Fitting a Nanobody to a Mixed Polar and Hydrophobic Surface

A surface that mixes hydrophobic and charged side chains poses a double problem. A binder must shield the nonpolar groups from water, yet supply hydrogen bonds or opposite charges to the polar groups it buries along the way. The site studied here, formed from helix, strands and loops, was of this kind. It belonged to a lysidine-tRNA(Ile) synthetase C-terminal domain-containing protein from Prevotellaceae, and the binder was a nanobody (VHH). All structures and binding effects described here were predicted by computation, and none was measured.

Target sequence: MHIPETGTYVLSDNLKLKVETEECGDRYEPSRAADCACLDASDIKFPLTLRHIQPGDRFVPFGMTGTKLVSDYLTDRKKNIFEKRAQLVLTDAQQRILWLVGERTDNRFRITPHTQRALRLTLQ

Starting nanobody: QVQLVESGGSLVQPGGSLRLSCAASGRTDFILAMGWFRQAPGKEREFVAAIGFIPVGDNYADSAKGRFTLSRDNTKNTVYLQMNSLKPDDTAVYYCAAYALGGRSGRLRNETYWGQGTQVTVSS

A model of the two together, with the target as the first chain:
């Protein structure tokens, strides 16, 4: 699925993805909900892509410093083949994984006190 | 969160057909995929078939290809497994599974929900 800009995108009959940017004030509080992701937007470029995982996908799990295969990350979390095949990822224009949807954001895009603009991704 | 109720398991002769149903209720808005596993006596539970909701697509284990067909009733959150040309090796308890995004509360990761199973017996 191609996401060329901010907006609300229909994923299924009953599920939407809302893509917003917002300016970070001094007291910006990102949501920790599994159906919401907040990312530092300064280096993220559209279009974004929503897709299933692919062999060789890598990301830096939130709170970690090294890259990890998405397949290994999911195996470590005891995910079976059904769960892996159903797993969605959101990528930027450079094909970097921003978010394992509903599981984990990429640490390279974490919100910091220096973040000026955030990308907010909400499942609704 | 998500409840699954299977039905349709029965005794059939080799070469016969059977249709399994799985109805999902509860927080069905966040289901990414539904599918079927089976477990024969003395064997591990194995994947049979699944249908993804985002984007819509199906996949089958090699043992099911050509004989089994998944379908979905979008209005009832129900999936069906049509099983044709049944063989004694298909005898098993068939389990419905649903893979769902974590809740809006931020406390749950993506999870698979399981039904109680329905017995399929293929015997002359």
């Amino acid at each position: 699925m191609h996401i060329p800009e901010t907006g609300t995108y229909v994923l299924s009959d009953n599920l939407k993805l809302k893509v917003e940017t917002e300016e970070c004030g001094d007291r910006y509080e990102p949501s920790r909900a599994a159906d919401c992701a907040c990312l530092d937007a300064s280096d993220i470029k559209f279009p974004l892509t929503l897709r299933h995982i692919q062999p060789g996908d890598r990301f830096v799990p939130f709170g970690m410093t090294g890259t990890k295969l998405v397949s290994d990350y999911l195996t470590d979390r005891k995910k079976n083949i059904f769960e892996k095949r159903a797993q969605l990822v959101l990528t930027d224009a450079q094909q970097r994984i921003l978010w394992l949807v509903g599981e984990r954001t990429d640490n390279r895009f974490r919100i910091t006190p220096h973040t000026q603009r955030a990308l907010r991704l909400t499942l609704q | 969160q998500v409840q699954l109720v299977e039905s349709g398991g029965s005794l059939v002769q080799p070469g016969g057909s059977l249709r399994l149903s799985c109805a999902a209720s509860g927080r069905t808005d966040f289901i990414l995929a539904m599918g079927w596993f089976r477990q024969a006596p003395g064997k591990e539970r194995e994947f049979v078939a699944a249908i993804g909701f985002i984007p819509v697509g199906d996949n089958y284990a090699d043992s099911a290809k050509g004989r089994f067909t998944l379908s979905r009733d979008n209005t009832k959150n129900t999936v069906y497994l049509q099983m044709n040309s049944l063989k004694p090796d298909d005898t098993a308890v068939y389990y419905c599974a649903a893979y769902a995004l974590g809740g809006r509360s931020g406390r749950l990761r993506n999870e698979t929900y399981w039904g109680q199973g329905t017995q399929v017996t293929v015997s002359s």

Residues were numbered sequentially along each chain, not by an antibody scheme. In the starting model, the framework and all three complementarity-determining regions (CDRs) met the target. Nanobody Ala33, Phe37, Phe47, Ala50, Ala97, Tyr99 and Thr112 surrounded Phe82 on a target helix. CDR1 also reached target Asn14 and Leu15, CDR2 lay against target Leu11 and Leu88, and CDR3 made polar contacts around target Glu103. Each mutant was built from, and compared with, the current lead, which at first was this starting design.

1. Phe53→Gly in CDR2 and Leu108→Trp in CDR3 together made the modelled interface deteriorate sharply. Before and after, position 53 only grazed target Leu11 and Ser12, and position 108 only grazed target Ala34. Elsewhere, nanobody Ile54 gained packing against target His52, but nanobody Asp29, Phe47 and Leu101 lost their respective contacts with target Asn14, Phe82 and Val101. Altered loop shapes may have been responsible, although the effects of the two substitutions could not be separated.

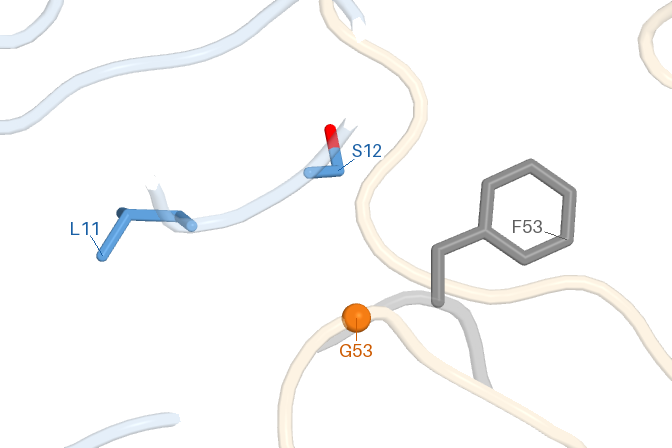
Phe53→Gly is shown with the old side chain in gray, the new residue in orange, and target Leu11 and Ser12 in blue. Dashes in these pictures mark polar contacts in a single prediction; the description keeps to bonds found in a majority of the models.

2. Asp29→Glu in CDR1 left predicted binding essentially unchanged and was not retained. Glutamate, which keeps the charge and adds a methylene group, rested against target Asn14 as aspartate had. Nanobody Ile54 picked up a contact with target Ser12, to no evident benefit.

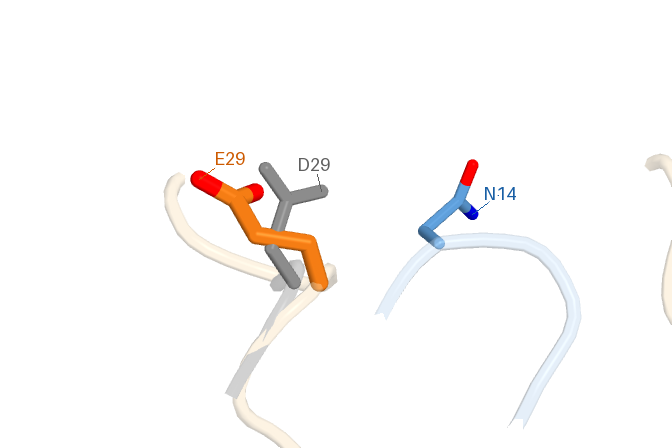
Asp29→Glu is shown beside target Asn14.

3. With Leu32→Gly in CDR1, the nanobody was predicted to bind far more weakly. Leucine had only brushed target Ala86 and Leu88, and glycine made no consistent contact. Despite some new framework packing, nanobody Phe47 lost target Phe82, nanobody Leu101 lost target Val101, and nanobody Tyr99 lost its hydrogen bond to target Glu103. Such scattered losses suggested that the leucine helped hold the binding loops in shape.

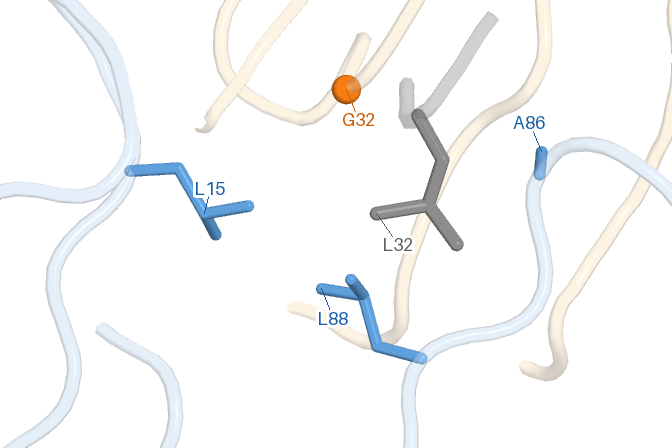
Leu32→Gly is shown with target Leu15, Ala86 and Leu88.

4. Ser105→Gly in CDR3 made no appreciable difference to the modelled interface, so the current lead stood. Neither residue held a steady contact with the target, and the serine hydroxyl appeared dispensable.

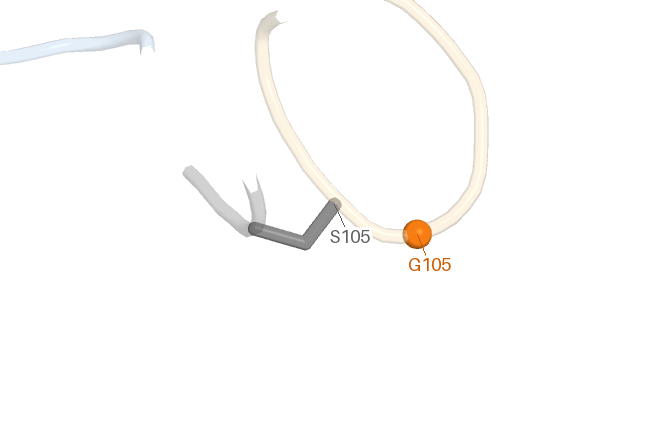
Ser105→Gly is shown with the earlier nanobody overlaid on the new pose and no target residue near enough to draw.

5. Ala33→Gly in CDR1 caused a large deterioration of the modelled interface. The alanine methyl group had pressed against target Phe82, which glycine scarcely reached. New contacts from nanobody Arg104 and Asn110 did not compensate. Removing the methyl probably left a gap beside the aromatic ring, and may also have loosened the backbone.

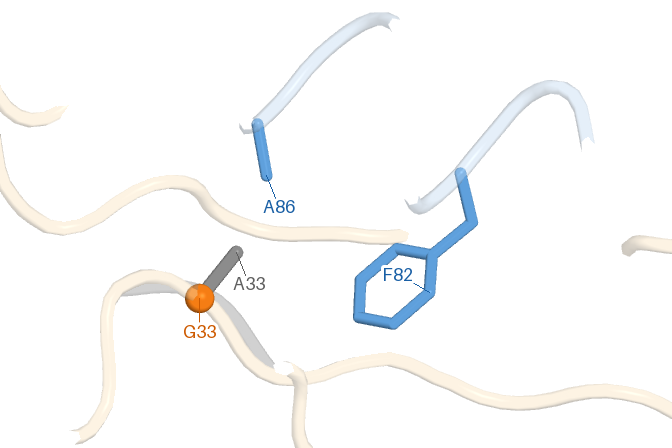
Ala33→Gly is shown with target Phe82 and Ala86.

6. The CDR1 mutant carrying Asp29→Ser and Phe30→Gly was predicted to bind more tightly and became the current lead. Serine preserved the contact with target Asn14, whereas glycine gave up the packing of phenylalanine against target Leu15. The contacts therefore did not explain the gain. Removing a charge or freeing the loop might have helped, but neither substitution was tested alone.

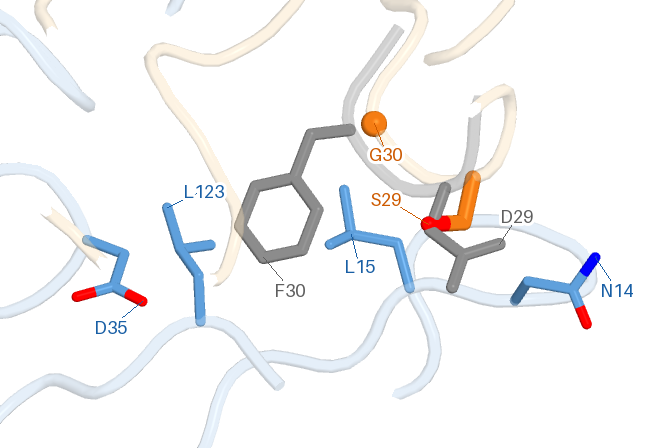
Asp29→Ser and Phe30→Gly are shown with target Asn14, Leu15, Asp35 and Leu123.

7. When Ser29→Ile in CDR1 was combined with Asn110→Phe in CDR3, the modelled interface deteriorated. Isoleucine made only glancing contact with target Asn14 and Gln124. The asparagine had hydrogen-bonded to target Glu103 and the backbone of target Val101, and through its own backbone to target Lys79. Phenylalanine, whose ring lacks polar groups, lay against target Gly102 and Leu123 and kept none of these bonds. Polar contacts appeared at target Asp13 and Asn14 while others vanished at His52 and Gln87. Loss of the amide was a plausible cause, though not an isolated one.

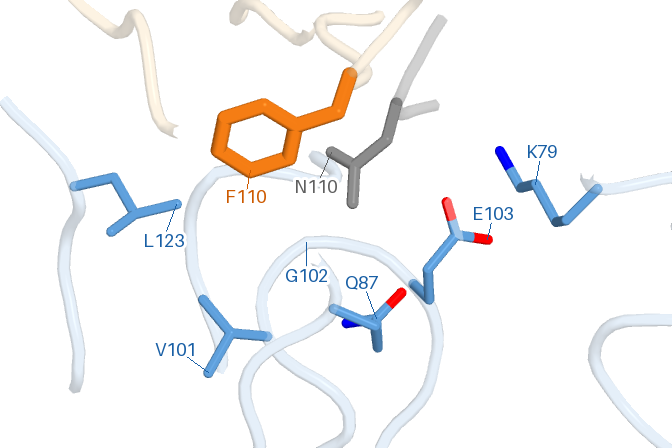
Asn110→Phe is shown among target Lys79, Gln87, Val101, Gly102, Glu103 and Leu123.

8. Arg104→Leu and Asn110→Lys, both in CDR3, gave a mutant predicted to bind much more weakly. In the current lead, the arginine only skimmed target Asp35 and Gln124, while the asparagine made the hydrogen bonds just described. No reliable bound arrangement emerged for the mutant, so its contacts could not be assessed. Lysine might seem a natural partner for target Glu103, but it is longer than asparagine and its charged tip cannot accept hydrogen bonds. Either substitution could have been responsible.

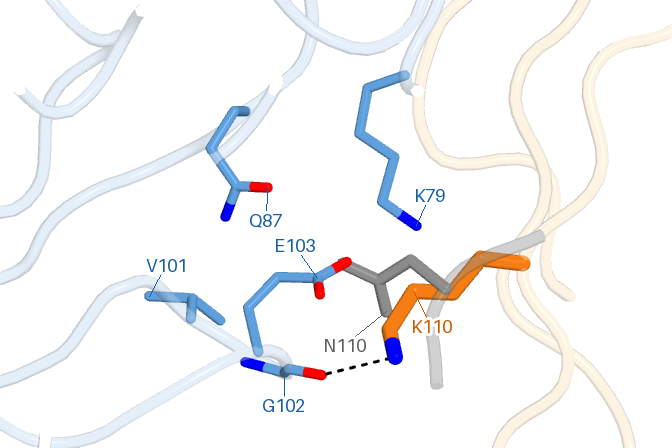
Asn110→Lys is shown with target Lys79, Gln87, Val101, Gly102 and Glu103.

9. After Gly35→Ile in CDR1, the modelled interface deteriorated severely. Glycine had sat just within reach of target Phe82, and with isoleucine the nanobody could not be placed with any certainty. The branched side chain probably took up space needed by the target ring or by neighbouring nanobody residues.

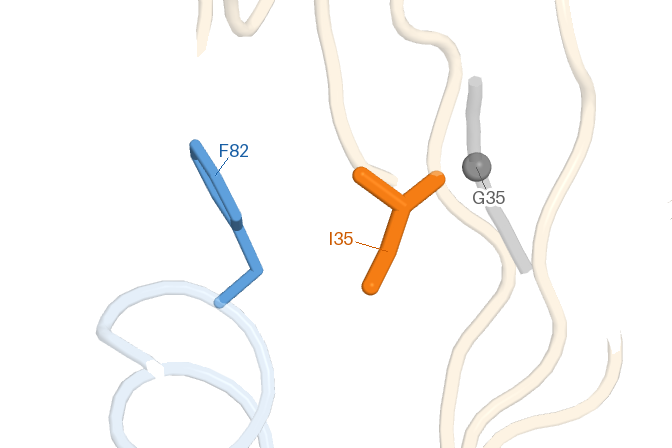
Gly35→Ile is shown beside target Phe82.

10. Ala50→Tyr in CDR2 weakened predicted binding. Tyrosine kept the contact with target Phe82 and also reached target Arg85. At target His52, however, the backbone hydrogen bond from nanobody Ile54 and the packing of nanobody Pro55 gave way to a contact from Val56. Accommodating the larger ring apparently shifted CDR2, at a cost that the added packing did not repay.

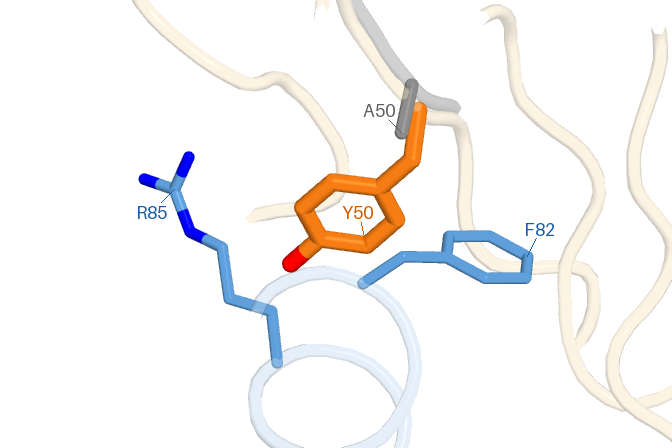
Ala50→Tyr is shown with target Phe82 and Arg85.

11. The Ala97→Trp mutant, altered at the base of CDR3, was predicted to bind far more weakly. Alanine had lain directly against target Phe82, whereas tryptophan yielded no dependable model of the complex. The likeliest reading was that the bulky indole filled the hollow that had received the phenylalanine.

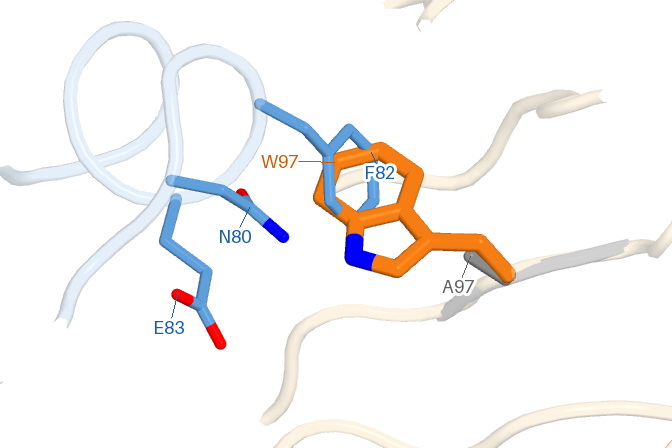
Ala97→Trp is shown overlaid on the earlier design's pose, with target Asn80, Phe82 and Glu83.

12. Ile54→Val in CDR2 improved the modelled interface and was carried forward. Valine, smaller by a carbon but still branched and hydrophobic, kept the packing against target Leu11 and Leu88, although the backbone hydrogen bond to target His52 disappeared. Nanobody Pro55 and Asn59 also lost their respective contacts with target His52 and Arg85. In exchange, nanobody Val56 settled against target Met1, Leu50 and Arg51. The shorter side chain may have let the loop seat itself better along the target strands.

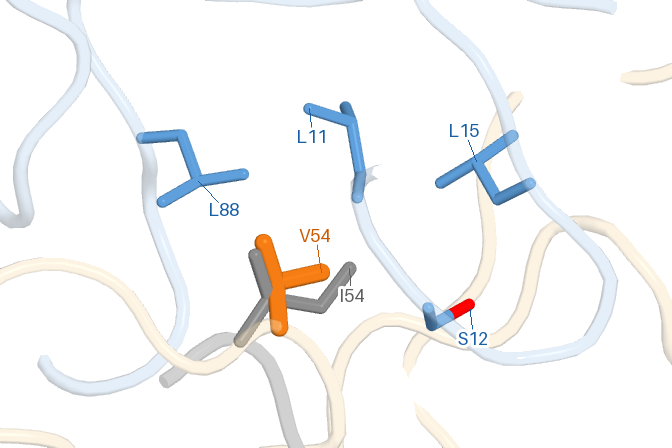
Ile54→Val is shown with target Leu11, Ser12, Leu15 and Leu88.

13. With Gly102→Val in CDR3, the nanobody was predicted to bind more tightly, and this mutant became the current lead. Glycine had lightly touched target Ala34, and valine made equally light contact with target Leu123. Nearby, nanobody Leu101 exchanged target Leu15 for Val101, and the backbone of nanobody Gly106 hydrogen-bonded to target Asp35. Framework Phe37 reached target Asn80, while nanobody Asn110 lost its backbone bonds to target Lys79 and Glu103. Because valine restricts the backbone more than glycine does, it may have acted by favouring a better-fitting loop conformation.

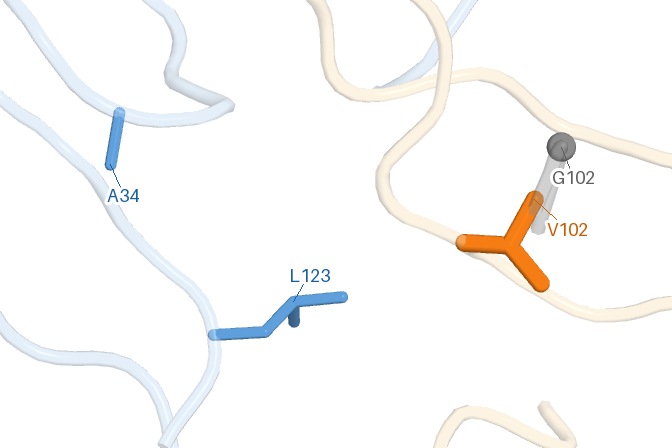
Gly102→Val is shown with target Ala34 and Leu123.

14. Pairing Gly103→Asp with Ser105→Pro in CDR3 made the modelled interface deteriorate. Both original residues had bordered target Asp35. The new aspartate brought a negative charge close to that carboxylate, while proline merely brushed target Ala34. Nanobody Gly106 lost its backbone hydrogen bonds to target Asp35 and Cys36, and nanobody Leu101 parted from target Val101. Charge repulsion was a reasonable explanation, but proline could also have distorted the loop.

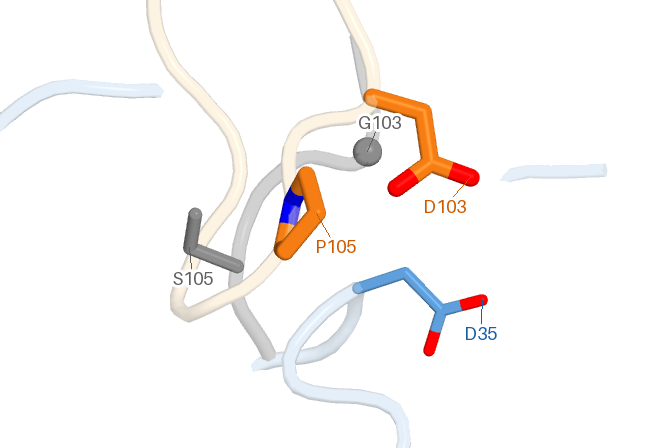
Gly103→Asp and Ser105→Pro are shown beside target Asp35.

15. Gly30→Ser and Ala33→Thr, both in CDR1, led to weaker predicted binding. Serine remained marginal to target Leu15, and threonine met target Phe82 as alanine had. Contacts formed elsewhere with target Ser12, Arg85 and Gln87, but nanobody Val56 lost target Met1, and target Arg85 lost its packing with framework Tyr60 and its salt bridge with framework Asp62. The larger threonine may have displaced the nanobody around Phe82, although a contribution from serine could not be excluded.

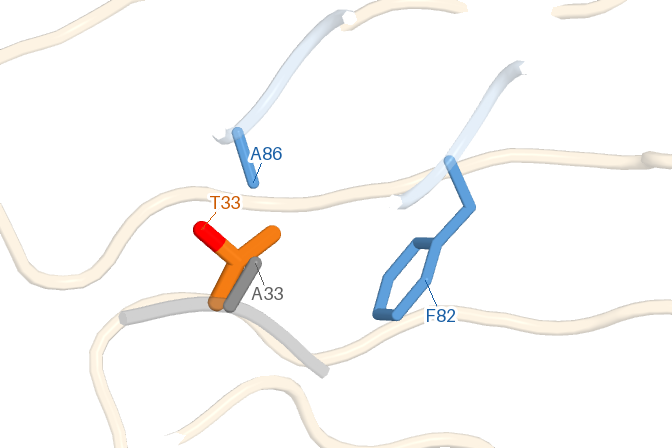
Ala33→Thr is shown with target Phe82 and Ala86.

The best design overall was mutant 13, which carried Asp29→Ser, Phe30→Gly, Ile54→Val and Gly102→Val. It was predicted to bind far more tightly than the starting nanobody, and its interface was modelled with confidence.

Final nanobody: QVQLVESGGSLVQPGGSLRLSCAASGRTSGILAMGWFRQAPGKEREFVAAIGFVPVGDNYADSAKGRFTLSRDNTKNTVYLQMNSLKPDDTAVYYCAAYALVGRSGRLRNETYWGQGTQVTVSS

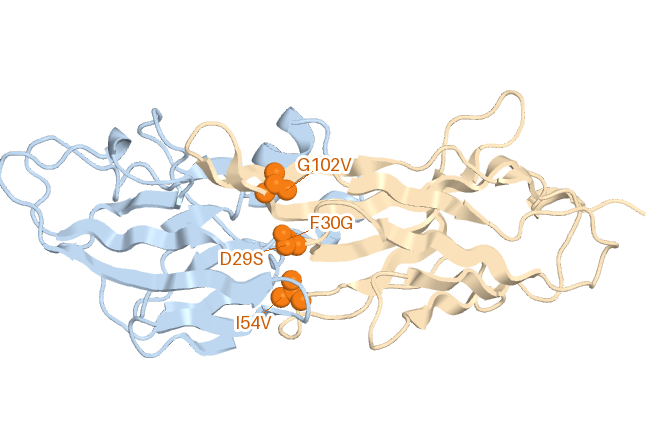
The final complex is shown with the target in pale blue, the nanobody in pale orange, and the side chains that differ from the start as orange spheres.

The predictions favoured, above all, a close-fitting hydrophobic hollow for target Phe82. Small nanobody residues at Ala33, Gly35, Ala50 and Ala97 left room for the ring, while aromatic Phe37, Phe47 and Tyr99 enclosed it. Aliphatic side chains extended the interface, with nanobody Val54 on target Leu11, Val56 on target Met1 and Arg51, and Leu101 and Leu108 around target Leu123. Valine was preferred to isoleucine at nanobody position 54 and to glycine at 102, and Ser29 and Gly30 were favoured as a pair.

Around this core, the best model supplied polar partners, although their individual contributions were not isolated. Nanobody Tyr99 and Asn110 hydrogen-bonded to target Glu103, and the backbone of nanobody Gly106 bonded to target Asp35 and Cys36. Framework Asp62 and Arg72 paired with target Arg85 and Asp13, respectively. The predictions argued against bulky residues at nanobody positions 35, 50 and 97, and against reducing Leu32 or Ala33 to glycine. Less firmly, because the evidence came from paired substitutions, they also disfavoured enlarging Ala33, replacing the amide of Asn110, or placing a negative charge beside target Asp35.